The target is a DUF397 domain-containing protein from Nonomuraea, with this sequence: MNLDDAAWRKATASGDNGQCVEVATNLPGIVAVRDSKDPDGPALVFTDEEWAGFLDGDGPGMNVATDLAGMVSLRKSGNPDGPALTFTDGEWVAFWDGVDKHEFDV

The starting design is a 72-residue minibinder: PRMLRRVERNGRRIRIRLFRVEVRGVPMYWLLGILTRKGEQELFRRFLPADASEAEIQRAADELLQEALAAQ

Here is the predicted structure of the unmutated complex.
């Protein structure tokens, strides 16, 4: 998957914080997610249908793991060998605030 | 993630979402509550077993909502 042309965006609630969930919706047919703290690291890639399902809660798109200390690990559903992204509770909260404001719709 | 509560009151916005998560490989429900006021955010969290009933989920959401409303 070639992501060189991805336009990475973060939720408005993240402000100027450089540590956040970044999402690219500008590439045809896909949505990409990465950790802004690791821009050379892996990205999770979803079809538009997978993304819509994840945002609406209607189906599998992402597996979420958390610990009691407030770390969130995110992996694409059905891809156990794929990469995992790790975020703090604050980064996760800012992302979902952006979703609530429709900032990442395709 | 499913929206369980969506409340706005006196300049405060409260959202409570339900996530299906894993904690140390064990499936759980994670209720994540976010109180937004004057540009500040406060988090409220509750975990339930993955076999929790809808009634148990709704009761936990009500309890979490009351915690968020009481936060001054």
């Amino acid at each position: 998957m070639n992501l060189d042309d991805a336009a990475w965006r973060k939720a408005t609630a993240s402000g100027d914080n450089g540590q956040c969930v970044e999402v690219a919706t500008n590439l045809p047919g896909i949505v990409a997610v990465r950790d802004s703290k690791d821009p050379d690291g892996p990205a999770l890639v979803f079809t538009d249908e997978e993304w819509a399902g994840f945002l609406d809660g209607d189906g599998p798109g992402m597996n979420v793991a958390t610990d009691l200390a407030g770390m969130v690990s995110l992996r694409k559903s059905g891809n156990p060998d794929g990469p995992a992204l790790t975020f703090t509770d604050g980064e996760w909260v800012a992302f979902w605030d952006g979703v609530d404001k429709h900032e990442f719709d395709v | 993630p499913r929206m369980l509560r969506r409340v706005e009151r006196n300049g405060r916005r409260i959202r409570i979402r339900l996530f299906r998560v894993e904690v140390r490989g064990v499936p759980m429900y994670w209720l994540l509550g976010i109180l937004t006021r004057k540009g500040e955010q406060e988090l409220f969290r509750r975990f339930l077993p993955a076999d929790a009933s809808e009634a148990e989920i709704q009761r936990a959401a009500d309890e979490l909502l009351q915690e968020a409303l009481a936060a001054q």

The site combines several kinds of surface. A target helix presents nonpolar W92, V93 and W96 alongside acidic D89, D97 and D100, with K101 at its end. Nearby lie a strand running from N63 to T66, the loop residue L68, and a short stretch from F54 to D58. The binder meets this site with a sheet whose second strand pairs with the target strand through the backbone of binder E22. All structures and binding effects described here are computed, and none is measured.

Each variant is compared with the parent sequence, the best design up to that point. Mutations always refer to the binder.

## Variant 1: R15H

R15H leaves predicted affinity about the same. On the binder's second strand, R15 forms a salt bridge with target D100. The shorter, mostly neutral histidine only grazes target D97, and binder P1 also loses its packing on target F54. Binder R6 and R17 also pair with D100 in the parent, which may make this bridge dispensable. The parent sequence is kept.

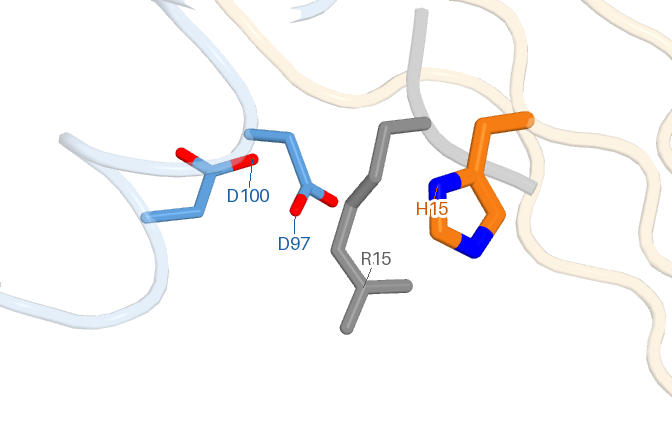
R15H near target D97 and D100, with the old side chain in gray, the new one in orange and target residues in blue. Throughout, dashed lines are the polar contacts of just the one model drawn; the text goes by what most predictions agree on, which may be fewer bonds.

## Variant 2: L43I

In the model, L43I behaves as a binder equivalent to the parent. Leucine, on the fourth strand, packs against target D89 and V93, and isoleucine does the same. Moving the branch point of this nonpolar side chain seems to matter little, and the mutation is not adopted.

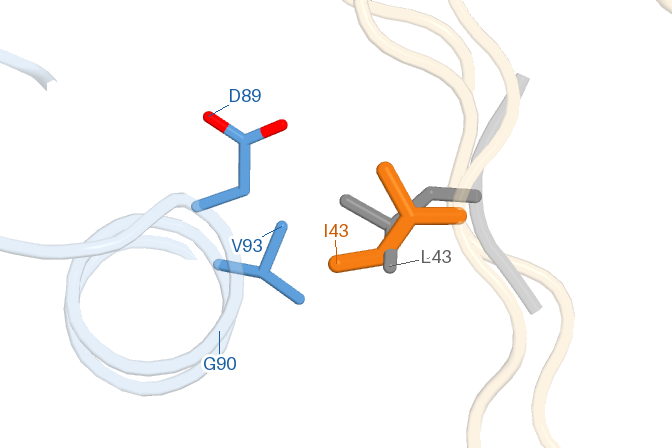
L43I beside target D89, G90 and V93.

## Variant 3: Q41Y

Q41Y keeps computed affinity essentially unchanged. Q41, also on the fourth strand, only brushes target A13, V93 and D97, and tyrosine makes no lasting contact. Little is given up, and the larger ring finds nothing to rest on. Glutamine stays.

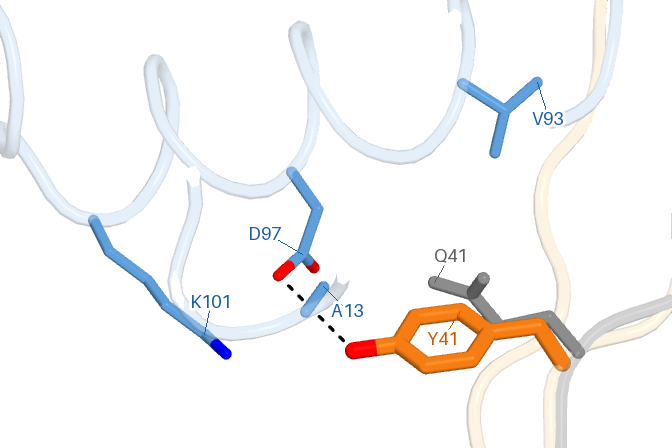
Q41Y with target A13, V93, D97 and K101.

## Variant 4: R13Y

With R13Y, the target is predicted to find the binder an unchanged partner. On the second strand, R13 forms a salt bridge with target D97 but also sits near the like charge of K101. Tyrosine has no stable contact with the target, while binder R15 picks up a bridge to D97. That replacement, perhaps with relief from repulsion, could offset the loss. The parent sequence stands.

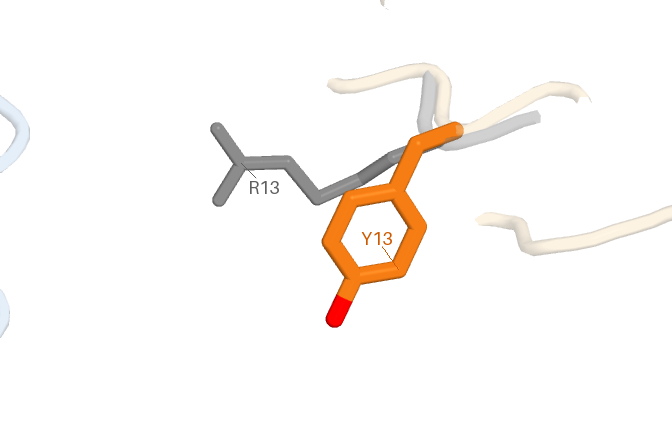
R13Y with the old binder laid onto the new pose and no target residue close enough to draw.

## Variant 5: V21Y

For V21Y, predicted affinity is far worse. V21 packs on target V64 and T66, right beside the backbone pairing made by binder E22. The variant cannot be placed on the target with confidence, so its contacts are unknown. A plausible explanation is that tyrosine is too bulky for the space where the strands meet. Valine is retained.

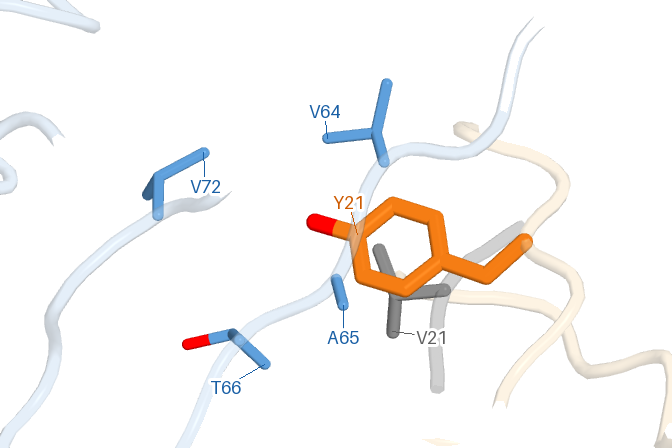
V21Y beside target V64, A65, T66 and V72.

## Variant 6: F47D

F47D behaves as a weaker binder in the prediction. F47, on the fourth strand, covers target T66 and L68, whereas aspartate holds on to neither. Binder Q41 gains packing on target D97, but binder E22 loses its backbone hydrogen bond to target V64. The ring probably supports the strand pairing with nonpolar packing that a small, charged group cannot supply. The mutation is discarded.

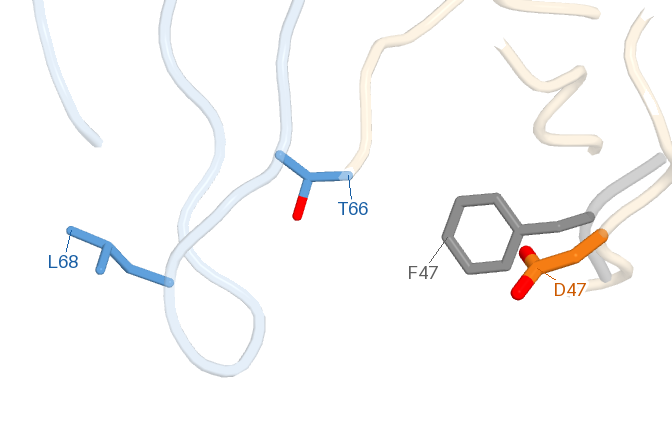
F47D beside target T66 and L68.

## Variant 7: P1D

P1D lowers predicted affinity. At the binder's N-terminus, proline rests against target F54 and W96, and the aspartate variant yields no reliable pose. A carboxylate may be poorly suited to these aromatic neighbours, particularly with target D56 and D58 close in sequence. The parent sequence is unchanged.

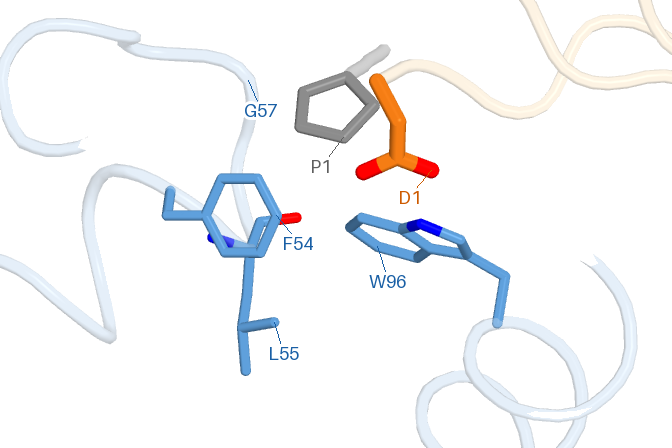
P1D with target F54, L55, G57 and W96.

## Variant 8: R13M

If R13M is introduced, the target is expected to hold the binder about as tightly as before. Methionine gives up the salt bridge to target D97, removes the positive charge near K101 and makes no persistent contact of its own. Binder P1 slips off target F54. As with tyrosine, binder R15 takes over D97, suggesting that a neighbouring arginine can cover for R13 in this parent. The mutation is not carried forward.

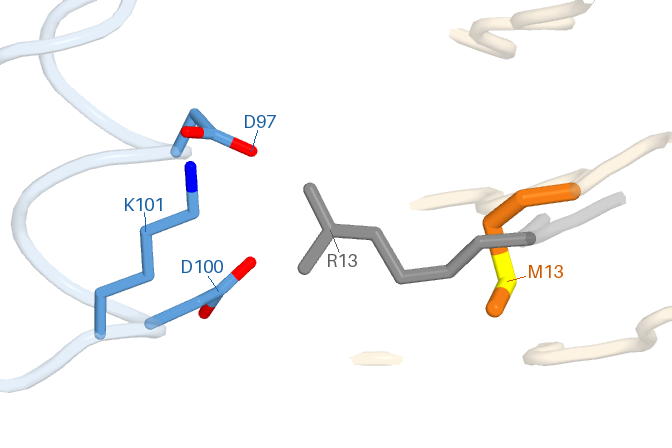
R13M with target D97, D100 and K101.

## Variant 9: R45P

Predicted affinity is maintained with R45P. The salt bridge from the fourth strand to target D89 disappears, and proline makes no steady contact. Elsewhere, binder P1 gains a backbone hydrogen bond with target G57, and binder Q41 packs on target V93. These gains may compensate, although proline lacks a backbone NH and usually suits strands poorly. Arginine stays.

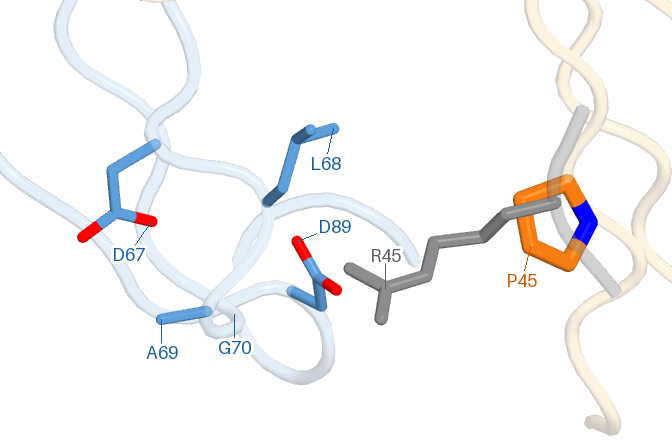
R45P with target D89 and the stretch from D67 to G70.

## Variant 10: F19Y

F19Y behaves as a severely compromised binder in the model. F19, on the second strand, packs against target W92 and W96, and no confident arrangement emerges for the tyrosine variant. The only chemical difference is a hydroxyl group. It probably adds length and polarity where there is neither spare room nor a hydrogen-bond partner. The parent sequence is kept.

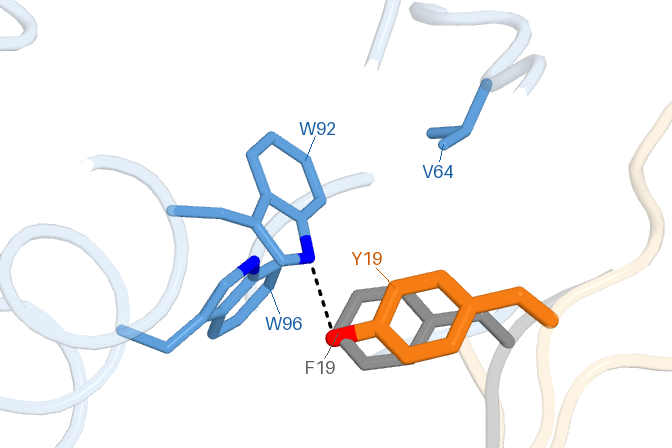
F19Y among target V64, W92 and W96.

## Variant 11: P1G

P1G raises predicted affinity. Proline's packing on target F54 and W96 gives way to backbone hydrogen bonds between glycine and target F54 and G57. The salt bridge from binder R17 to target D100 is lost. Glycine has no side chain and great conformational freedom, which probably lets the terminus lie against the target backbone in a way that proline and aspartate do less readily. P1G becomes the parent sequence.

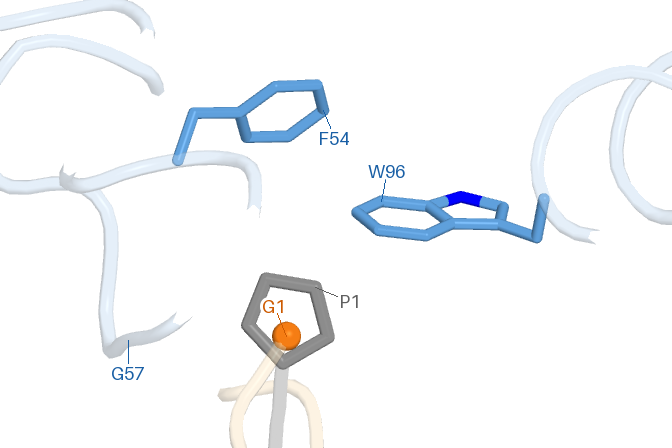
P1G beside target F54, G57 and W96.

## Variant 12: Q58E

With Q58E, the target is predicted to find an equivalent partner. Position 58 lies on the binder's helix, and neither glutamine nor glutamate is in stable contact with the target. The added charge is presumably too remote to matter. The parent remains P1G.

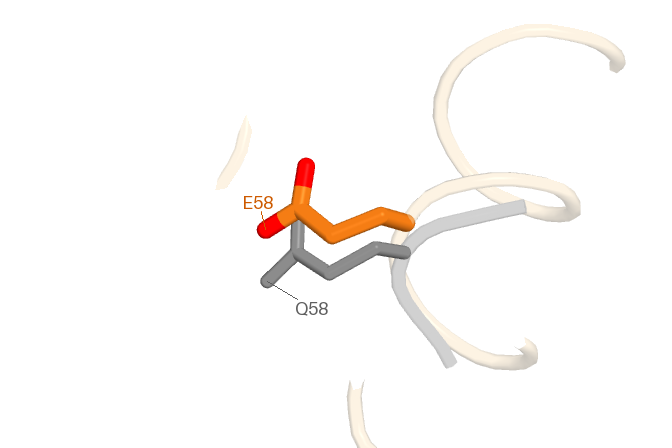
Q58E, with no target residue close enough to draw.

## Variant 13: L43M

For L43M, computed affinity improves. Methionine packs on the same target residues as leucine, D89 and V93. Binder T36 gains a hydrogen bond to target D97, while binder F19 loses contact with target W92 and binder V21 with target T66.

These contacts alone do not explain the gain. An unbranched, flexible side chain may settle against the helix better than leucine or isoleucine, though isoleucine was tested in an earlier parent. The parent sequence is now P1G+L43M.

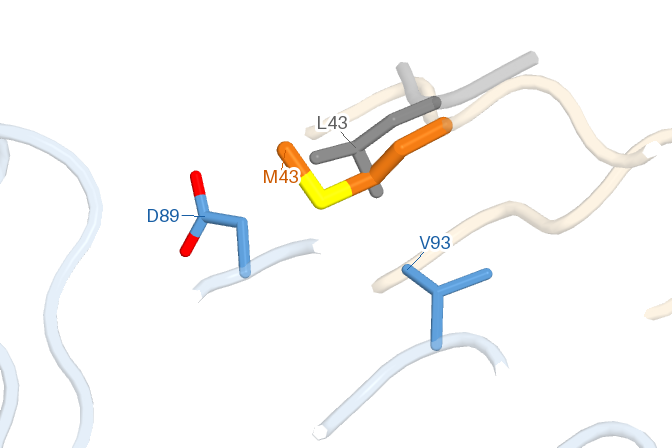
L43M against target D89 and V93.

## Variant 14: R17Q

R17Q behaves as a far weaker binder in the prediction. In this parent, R17 on the second strand packs on target W96, which glutamine hardly reaches. Binder R2 loses a backbone hydrogen bond to target G57, binder T36 its hydrogen bond to D97, and binder Q41 its packing on V93. Binder R15 gains a salt bridge to target D97 and binder F19 regains W92, evidently without making up the difference.

Arginine's long chain and flat, charged tip suit a tryptophan ring, and this contact may steady the surrounding interface. R17 is retained.

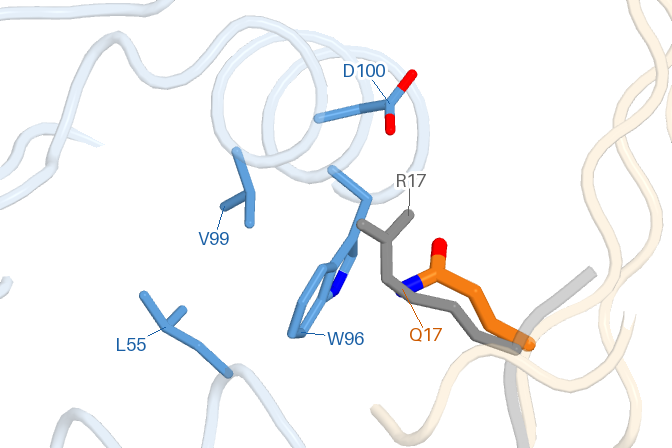
R17Q with target L55, W96, V99 and D100.

## Variant 15: R24E

R24E makes little difference to predicted affinity. This loop arginine lightly touches target T66 and D67, and glutamate just skims T66. Binder W30 gains packing on target T66, while binder V23 and F47 lose target L68. Tolerance of a charge reversal suggests that the position is peripheral. The parent sequence stands.

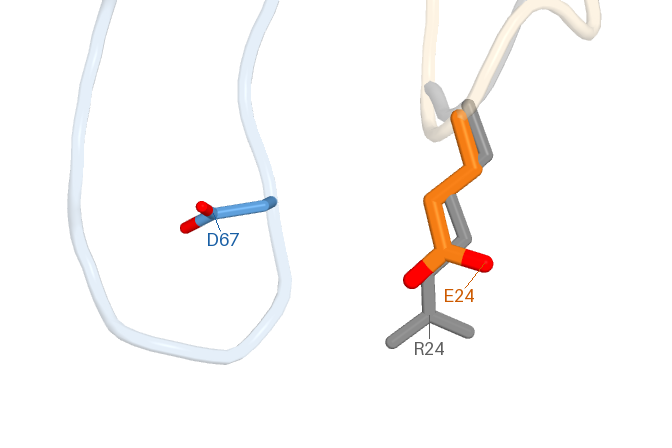
R24E near target D67.

## Variant 16: G1Y

If G1Y is introduced, the target is expected to find the binder a much looser partner. Tyrosine packs on target F54, G57 and W96 and hydrogen bonds to the backbone of L55, while binder F19 and V21 regain target W92 and T66, respectively. However, glycine's backbone bond to target F54 disappears, as does that of binder R2 to G57. Binder R13 and R15 also lose their salt bridges to target D100.

The ring seems to win its contacts by displacing the terminus and shifting the sheet, so added packing comes at a greater cost elsewhere. Glycine stays.

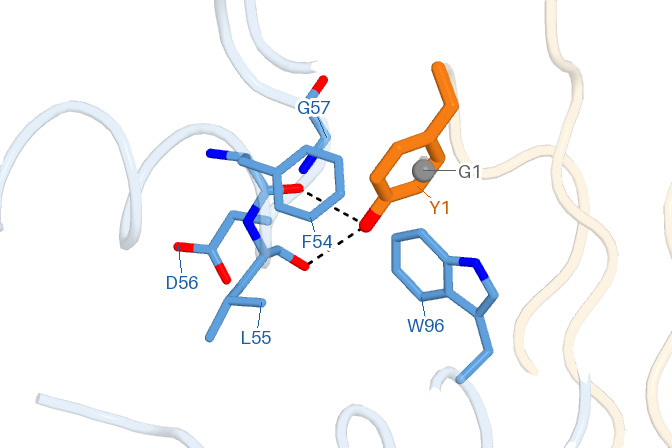
G1Y with target W96 and the stretch from F54 to G57.

## Variant 17: R13Q

With R13Q, predicted affinity worsens. In the current parent, R13 forms salt bridges with target D97 and D100 and packs on K101 despite their like charges. Glutamine sustains none of these contacts, and no new bridge appears elsewhere.

Tyrosine and methionine were tolerated here in the starting design, where R13 did less and R15 stepped in. The difference may therefore reflect the changed parent more than glutamine itself. R13 is kept.

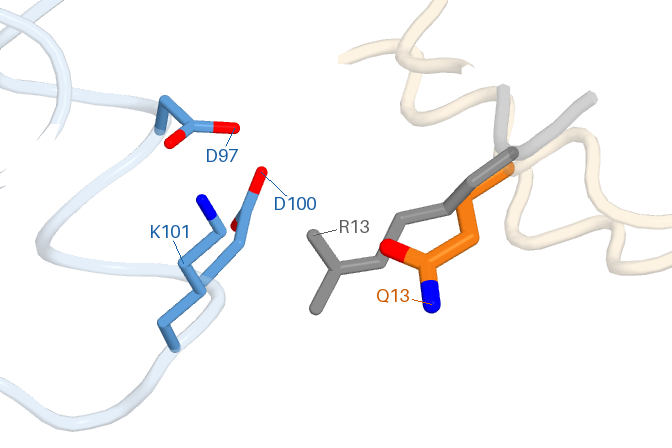
R13Q with target D97, D100 and K101.

## Variant 18: F19L

F19L behaves as an improved binder in the model. In this parent, phenylalanine packs only on target W96, whereas leucine meets both W92 and W96. Binder L32 also gains packing on W96, although binder T36 loses its hydrogen bond to target D97. Together with the result for tyrosine, this suggests a snug nonpolar space that a smaller aliphatic side chain fits better than a ring. F19L is carried forward.

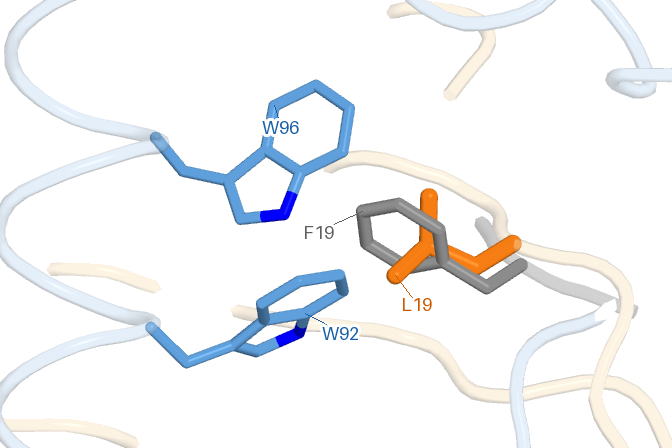
F19L against target W92 and W96.

## The resulting design

The best design is P1G+F19L+L43M, which is predicted to bind far better than the starting design and has a confidently modelled interface. Its sequence is: GRMLRRVERNGRRIRIRLLRVEVRGVPMYWLLGILTRKGEQEMFRRFLPADASEAEIQRAADELLQEALAAQ

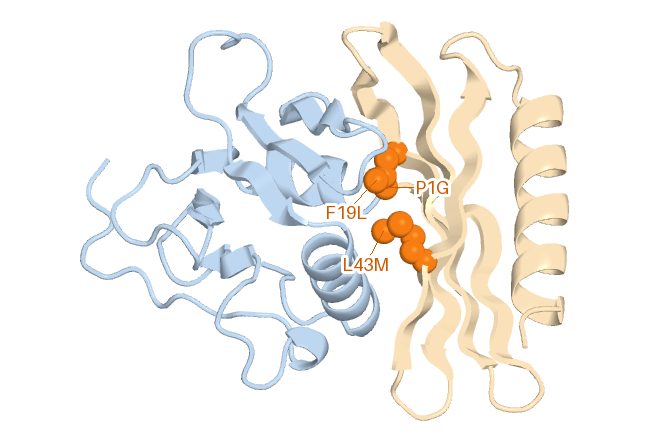
The final complex, with the target in pale blue, the binder in pale orange and side chains that differ from the start as orange spheres.

## What this target wants from a binder

The predictions favor a compact nonpolar core against target W92, V93 and W96. Binder position 19 does best with leucine and position 43 with flexible methionine, while R17 supplies a long side chain that lies on W96 and, in the final model, hydrogen bonds to the backbone of target L55. Binder W30, L32 and I34 complete this surface, though they were not varied.

The predictions also favor close backbone approach. Glycine at binder position 1 allows hydrogen bonds to target F54 and G57. Binder E22 pairs with target V64 and T66, flanked by small V21 and by F47, which covers T66 and L68.

Around this core, binder R6, R13 and R15 meet target D100, and binder R45 meets D89. R15 and R45 could each be replaced in the starting design, but R13 shows that such tolerance may not carry over to a later parent. Binder positions 24, 41 and 58 were indifferent to the mutations tried.

The changes to avoid, by these predictions, are tyrosine at positions 1, 19 or 21, aspartate at positions 1 or 47, and glutamine in place of R17 or of R13 in the improved interface.